An aspartate on a short strand, with a valine and phenylalanine nearby and a cysteine-bearing loop just before it, marks this site on a bacterial DUF2442 domain-containing protein. The binder is a helical minibinder of 74 residues. All structures and effects on binding described here come from prediction, and none from a laboratory test.

Target sequence: MDLIPKVVQAVAGENFTVYAYFSDGTIRLLDAKPLLEKGGVFAPLQDAEFFSQRLTVLNDTVAWDVNGDRDPCACVDLDPCEIYESCPAVADPLREVI

Starting binder: SIEDIKAVVKMYTAVKHIFKENPKEMKDAAKEVMREMRETRQEIKELAFEGNEEAKELIKEFQDLYDDYRELLQ

Folding the sequences together gives this model.
Amino acid sequence: MDLIPKVVQAVAGENFTVYAYFSDGTIRLLDAKPLLEKGGVFAPLQDAEFFSQRLTVLNDTVAWDVNGDRDPCACVDLDPCEIYESCPAVADPLREVI
Amino acid sequence: SIEDIKAVVKMYTAVKHIFKENPKEMKDAAKEVMREMRETRQEIKELAFEGNEEAKELIKEFQDLYDDYRELLQ
């Protein structure tokens, strides 16, 4: 097990939520609404289209690709330890096909 | 401040070899180091977002250093 949790996939959920998939198979559900209140570099996340369409993985964590070029310096990214330790574990929202 | 951030960048640059040589013995320190580096990166990003030109250049240097630490401490 890695010393630092590693996110390998990020999927947008409803109401500004993110499913963070970790390399150990754990899935954590992040409520990003508190981030929207911070302003500054987080301000673009208030736009629901930006929130869902720019969501990706950069720096081995949940990130938003602000410039569209996957620049790890310019992205908005989160502390994977905080997500892993503080967000609830959930079932995989993608495993059921309709 | 940008000057405080530059001092932090120099410190992590100087001590990188210690973590390179002792990654397993630095297990508990690894989490704290990465947390502190993320906080520093966030400060640089906020300054760069506000238009600070030194921060825009510093974030590039710090990103390389941050990448090195992530690899060393994985």
């Amino acid at each position: 097990m890695d010393l630092i949790p590693k996110v390998v996939q990020a999927v947008a959920g409803e109401n500004f939520t993110v499913y963070a998939y970790f390399s150990d198979g754990t899935i954590r559900l992040l409520d990003a609404k508190p981030l929207l209140e911070k302003g500054g570099v987080f301000a673009p996340l208030q736009d629901a289209e930006f929130f869902s369409q720019r969501l990706t993985v950069l720096n081995d964590t949940v990130a938003w690709d602000v410039n569209g070029d996957r620049d790890p310096c310019a992205c908005v990214d989160l502390d994977p330890c905080e997500i892993y330790e503080s967000c609830p574990a959930v079932a995989d929202p993608l495993r059921e096909v309709i | 401040s940008i000057e405080d951030i530059k001092a932090v960048v120099k410190m992590y640059t100087a001590v990188k070899h210690i973590f390179k040589e002792n990654p397993k013995e630095m297990k508990d320190a690894a989490k704290e180091v990465m947390r502190e580096m993320r906080e520093t990166r966030q400060e640089i990003k906020e300054l760069a977002f506000e238009g600070n030109e030194e921060a825009k250049e510093l974030i590039k240097e710090f990103q390389d250093l941050y990448d090195d630490y992530r690899e060393l401490l994985q």

That aspartate is the target's D77, which starts out salt-bridged to R41 and K45 on the binder's second helix. This helix runs from the target's L3 and I4, past D79, to V41 and F42. The binder's third helix meets the target's loop residues N59, D60, P72 and C73.

One would expect the design with I59F and Y66I to bind far more weakly than the start. On the third helix, I59 rests against the target's C73 and Y66 only grazes the target's N59. The mutant cannot be placed reliably on the target, so whether the added ring or the removed one is responsible stays open. The starting design is kept.

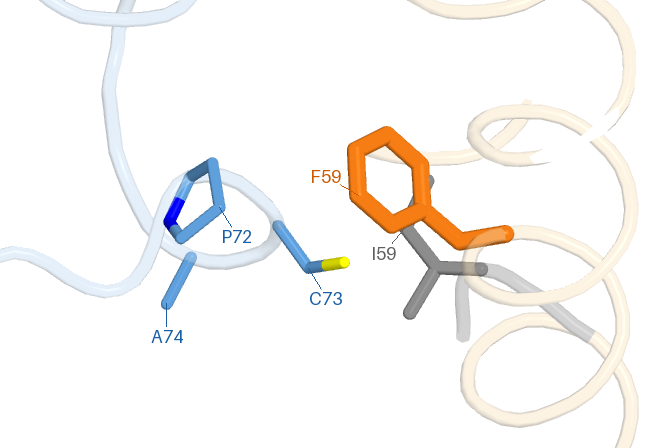
I59F near the target's P72, C73 and A74, with the old side chain gray, the new one orange and target residues blue. Each close-up shows one of several predicted models, with close polar atoms joined by dashes; a bond that most other predictions lack is treated as absent in the text.

The design with E46L and L73W, compared with the start, is predicted to bind about equally well. Leucine at 46, on the second helix, gives up glutamate's hydrogen bond to the backbone of the target's V41 and hardly reaches that residue, while the binder's F49 leaves the target's G40. On the third helix, W73 lies against the target's L3 and I4, which leucine only brushed. Gain and loss may cancel, and neither mutation is kept.

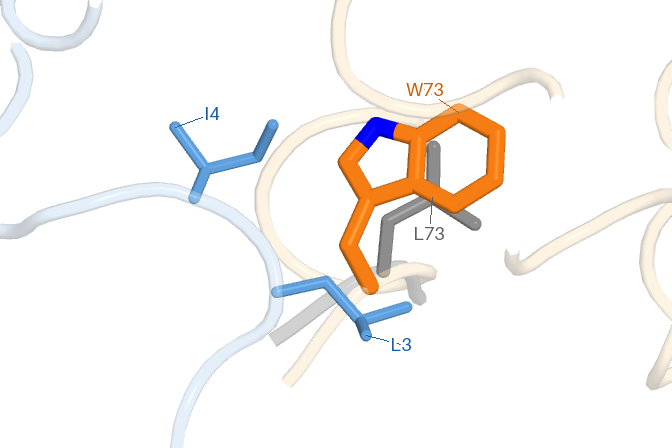
L73W beside the target's L3 and I4.

The computed verdict on A30V with K31W is sharply reduced binding. Both sit on the second helix, where A30 skims the target's L3 and I4, and K31 lies on I4 and pairs with the target's E85. Tryptophan cannot supply that salt bridge, and valine adds branched bulk. Either could hurt, but no dependable complex emerges to show which.

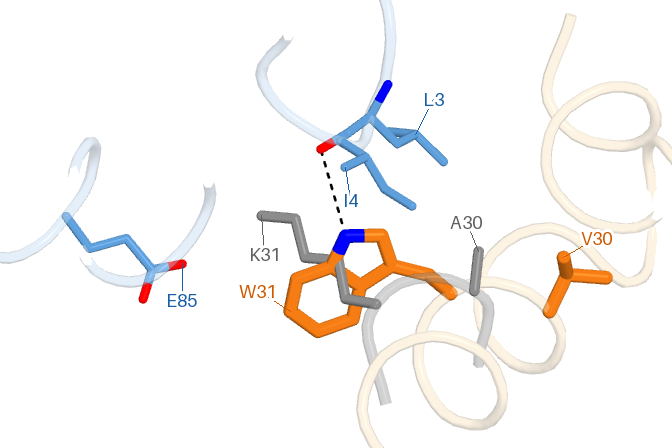
K31W and A30V with the target's L3, I4 and E85.

Q63R and L73F together are expected to lower affinity relative to the start. Q63, on the third helix, hydrogen-bonds to the target's N59 and nestles against its P72 and C73, whereas L73 is marginal. The longer, charged arginine may fit that niche poorly, although the mutant's placement is too uncertain to tell.

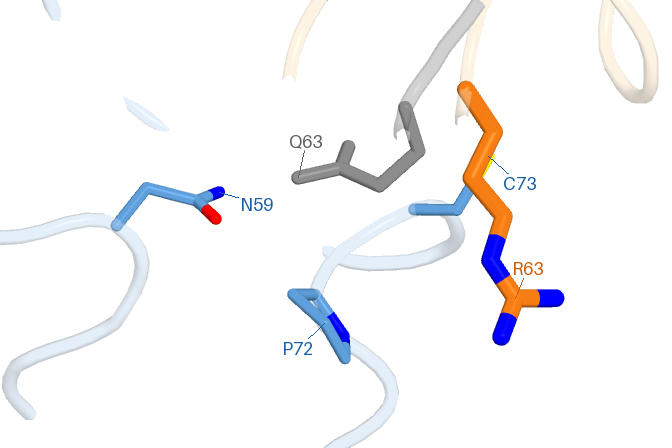
Q63R among the target's N59, P72 and C73.

With Q63Y and R70T, one would expect much weaker binding than the starting design offers. This removes the same glutamine along with the third helix's R70, which lies along the target's N59 and forms a salt bridge with its D60. No trustworthy arrangement is found. Losing two polar anchors at once is a plausible cause, and the start remains the best design so far.

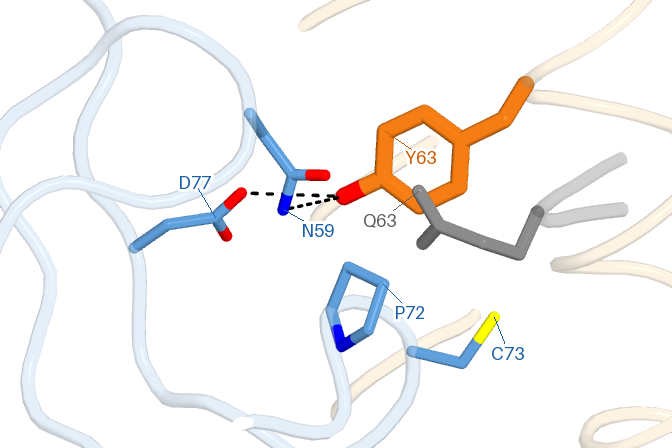
Q63Y with the target's N59, P72, C73 and D77.

The design with K31Y and Y66F is judged, in prediction, to bind far better than the start. Y31 trades lysine's contact with the target's I4 for the target's P5 and C81, and holds E85 by a hydrogen bond in place of the salt bridge. F66, lacking the hydroxyl, settles against the target's N59. The binder's R38 and R41 also gain hydrogen bonds to the target backbone, at N59 and P72 respectively. A closer fit of both helices may explain the gain, which cannot be assigned to one mutation. Both are carried forward as the best design so far.

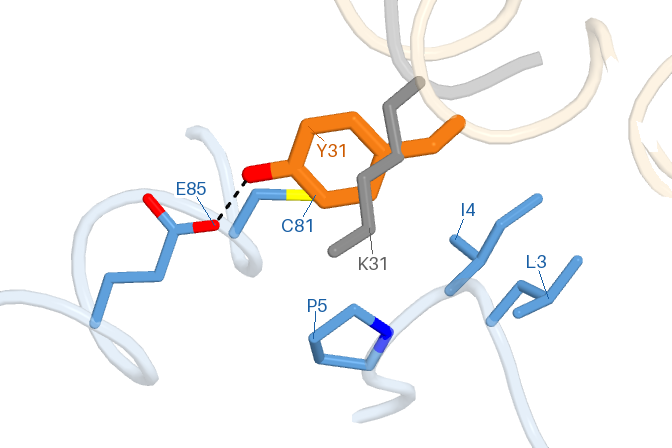
K31Y with the target's L3, I4, P5, C81 and E85.

For A30M with L73I, the modelled verdict is reduced binding against the best design so far. Both original residues only graze the target's I4. Now M30 reaches the target's L3 and I73 sits on I4, while the binder's Y31 and R35 pick up the target's I4 and D79 respectively. These added contacts do not explain the decline, and the mutations are dropped.

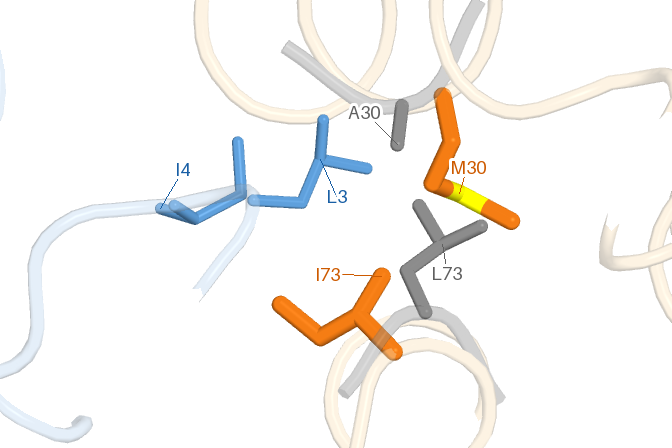
L73I and A30M next to the target's L3 and I4.

K45W with R70N is expected to lower affinity steeply. On the second helix, K45 pairs with the target's D77 and hydrogen-bonds to the backbone of C75; tryptophan instead covers the target's V41, V66 and A74. N70 keeps a hydrogen bond to the target's D60 but loses the salt bridge and the contact with N59. The binder's R41 gains backbone hydrogen bonds, while its R38 and F49 each lose a contact. Giving up two charge pairs together may cost more than the ring returns.

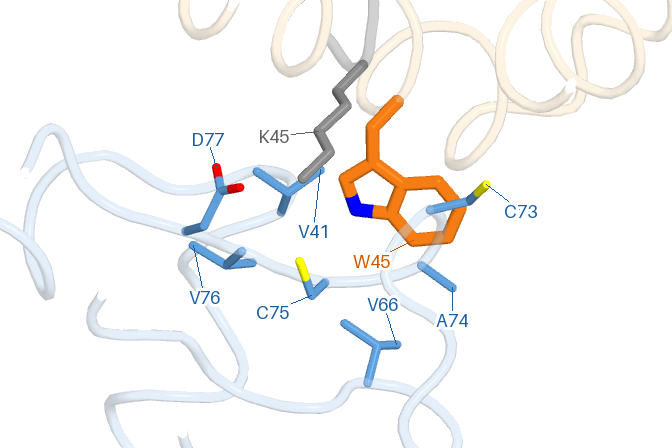
K45W with the target's V41, V66 and C73 through D77.

One would expect R38W with R70H to bind more weakly than the best design so far. In the middle of the second helix, W38 spreads over the target's T61 and D77 through P80, but loses arginine's hydrogen bond to the backbone of the target's N59. H70 scarcely reaches N59 and makes no salt bridge with the target's D60, and the binder's F66 slips off N59 too. Broader coverage apparently does not replace the arginines on this acidic surface.

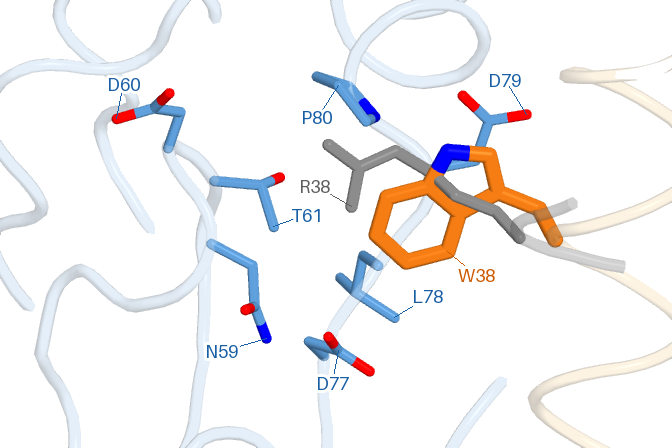
R38W with the target's N59, D60, T61 and D77 through P80.

The design with Q42K and D67E is assessed as far worse in predicted binding. Q42, on the second helix, leans on the target's F42, and D67, on the third, just brushes the target's N59. The mutant has no reliable docked structure. A lysine between the binder's R38, R41 and K45 might crowd positive charge, but that is conjecture.

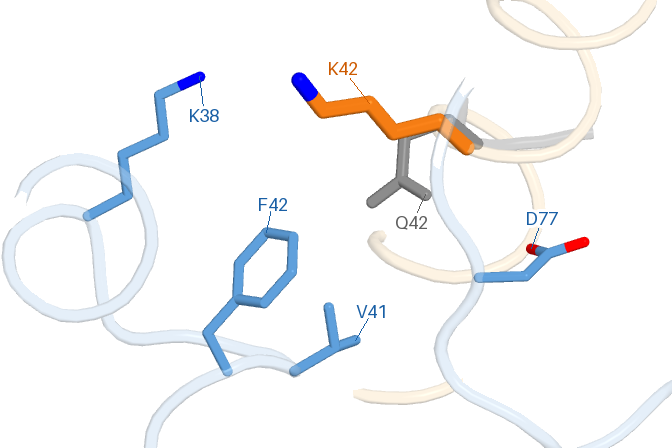
Q42K with the target's K38, V41, F42 and D77.

The computed verdict on Q42H with K45M is improved binding over the best design so far. H42 keeps the target's F42, adds its V41, and hydrogen-bonds to both the side chain and backbone of D77. M45 gives up lysine's polar bonds and lies across the target's V41, C73, A74 and C75. The binder's R38 moves into a salt bridge with D77, leaving the target's N59 backbone and P80. It seems a flexible nonpolar chain suits position 45 when other residues satisfy the aspartate. Both mutations join the best design so far.

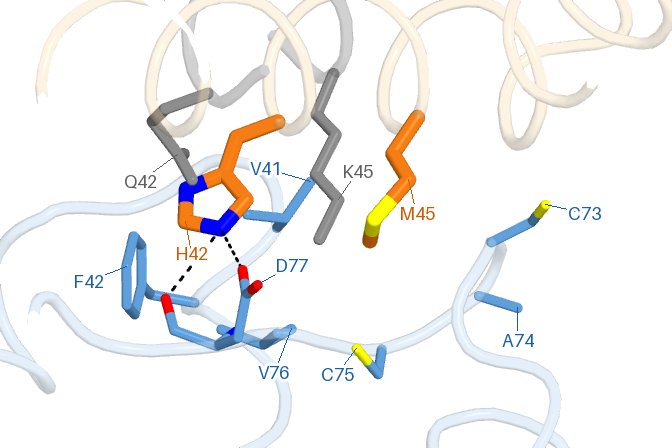
K45M and Q42H with the target's V41, F42 and C73 through D77.

F49W with R70F is expected to lower affinity greatly. Late in the second helix, F49 now rests on the target's V66 and A74; tryptophan keeps V66 but swaps A74 for the target's V41 and P44. F70 turns to the target's I4, abandoning arginine's hydrogen bond to the N59 backbone and its salt bridge with D60. The binder's F66 loses N59 as well. Despite some new contacts along the second helix, releasing this loop is a likely cost.

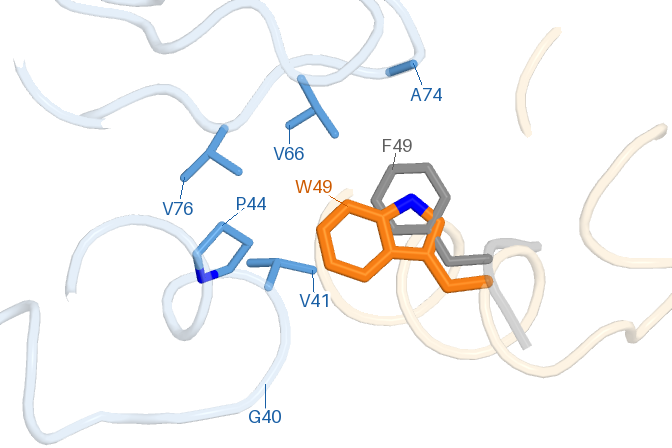
F49W with the target's G40, V41, P44, V66, A74 and V76.

One would expect Y31R with E46D to bind more tightly than the best design so far. R31 keeps tyrosine's contacts with the target's I4 and C81, restores a salt bridge to E85 and adds a hydrogen bond to the backbone of L3. The shorter D46 sits against the target's V41, which glutamate had come only to skim. Arginine's long stem and charged tip plausibly suit this mixed patch, though the two mutations share the credit. Both pass into the new best design so far.

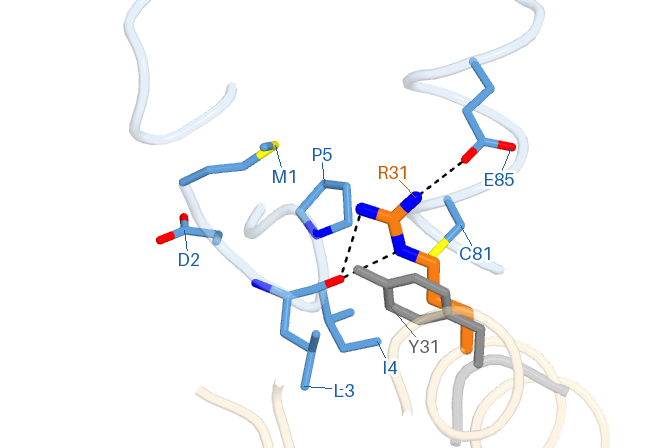
Y31R with the target's M1 through P5, C81 and E85.

The design with M34L and R70P is predicted to bind far worse than the best design so far. M34, on the second helix, covers the target's I4, and R70 holds the target's N59 and D60. Proline cannot make arginine's polar bonds and tends to break a helix. No credible complex is obtained, so leucine's share is unknown.

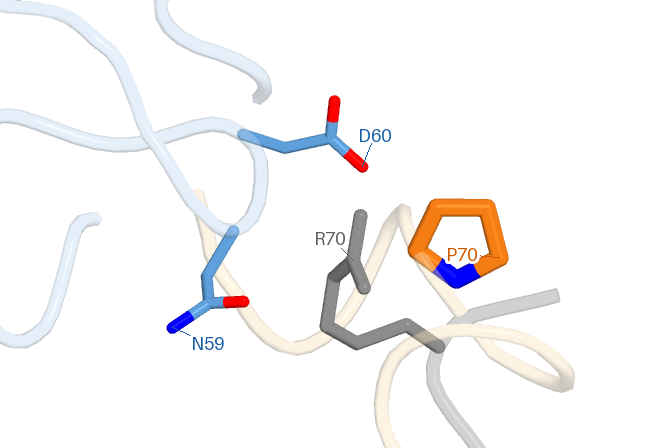
R70P near the target's N59 and D60, with the variant laid onto the earlier design's pose.

For R70F with E71R, the predicted verdict is reduced binding. F70 touches the target's I4, K6 and D60 but forms none of arginine's polar bonds. Position 71, next along the third helix, makes no lasting target contact with either side chain, which points suspicion at 70. The binder's R41 and D46 gain contacts, but its R31 and M34 lose the target's I4 and its F66 loses N59.

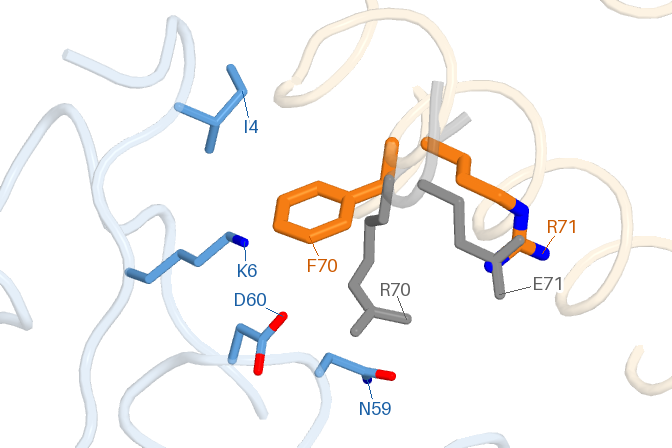
R70F and E71R with the target's I4, K6, N59 and D60.

K27R with R70F is expected to lower affinity against the best design so far. Early in the second helix, R27 lies on the target's L3 just as lysine does. F70 again meets the target's I4, K6 and D60, and the binder's Q74 gains a hydrogen bond to K6. With so little altered at 27, the missing arginine at 70 is the likelier cause.

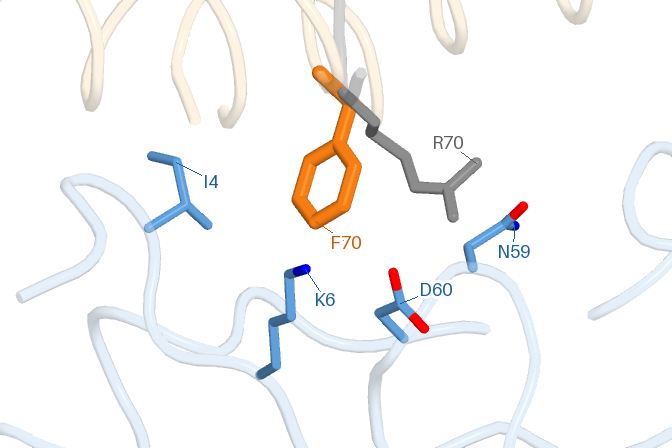
R70F among the target's I4, K6, N59 and D60.

One would expect F49W with R70F, now on the background carrying R31 and D46, to bind more weakly than the best design so far. W49 exchanges the target's V66 and A74 for V41 alone. F70 touches the target's I4 and D60 without a salt bridge, and the binder's F66 leaves the target's N59. Q74 of the binder again bonds to the target's K6, evidently without compensating.

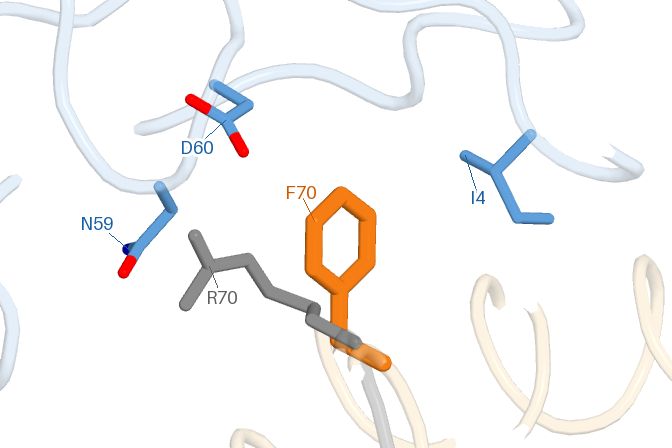
R70F beside the target's I4, N59 and D60.

The design with P23W and K27M is judged far worse in modelled binding than the best design so far. At the start of the second helix, W23 lies against the target's L3, which proline only grazed, and M27 keeps lysine's contact with it. The contacts do not account for the drop. Removing a helix-starting proline, or a positive charge near an acidic target, might contribute.

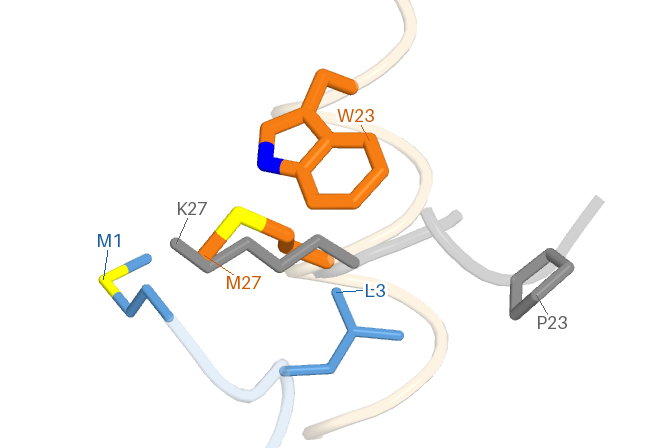
K27M and P23W with the target's M1 and L3.

The best design overall is the one completed by Y31R and E46D. It differs from the start by K31R, Q42H, K45M, E46D and Y66F, has a confidently modelled interface, and is predicted to bind far better.

Final binder: SIEDIKAVVKMYTAVKHIFKENPKEMKDAAREVMREMRETRHEIMDLAFEGNEEAKELIKEFQDLFDDYRELLQ

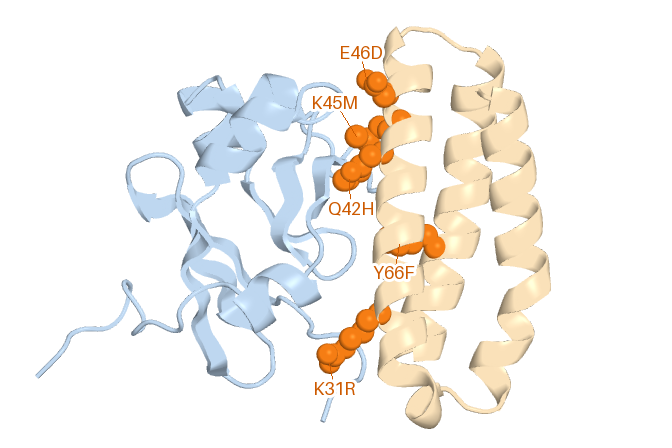
The final complex, with the target pale blue, the binder pale orange and side chains that differ from the start as orange spheres.

The predictions favor a binder that surrounds the target's D77 with polar partners: R38 and R41 for salt bridges, with R41 also bonding to the backbone of the target's cysteine loop, and H42 for hydrogen bonds and a ring against the target's V41 and F42. Beside them, they favor nonpolar M45, F49 and I59 over the target's V41, V66 and C73 to V76, with a short D46 at the edge. Binder position 31 suits a long side chain whose polar tip reaches the target's E85, while K27, M34 and L73 cover the target's L3 and I4. The target's N59 and D60 are best met by the binder's Q63, F66 and R70.

The clearest thing to avoid is replacing R70, since every design that does so is predicted to bind worse, although each carries a second mutation. Designs that replace Q63, or put tryptophan at 23, 31, 38, 45 or 49, also fare worse, with the same caveat. Extra nonpolar contact with the target's L3 and I4 from positions 23, 30 or 73 brings no predicted gain in these pairings. The favored designs add close contact while keeping the target's D60, D77 and E85 supplied with polar partners.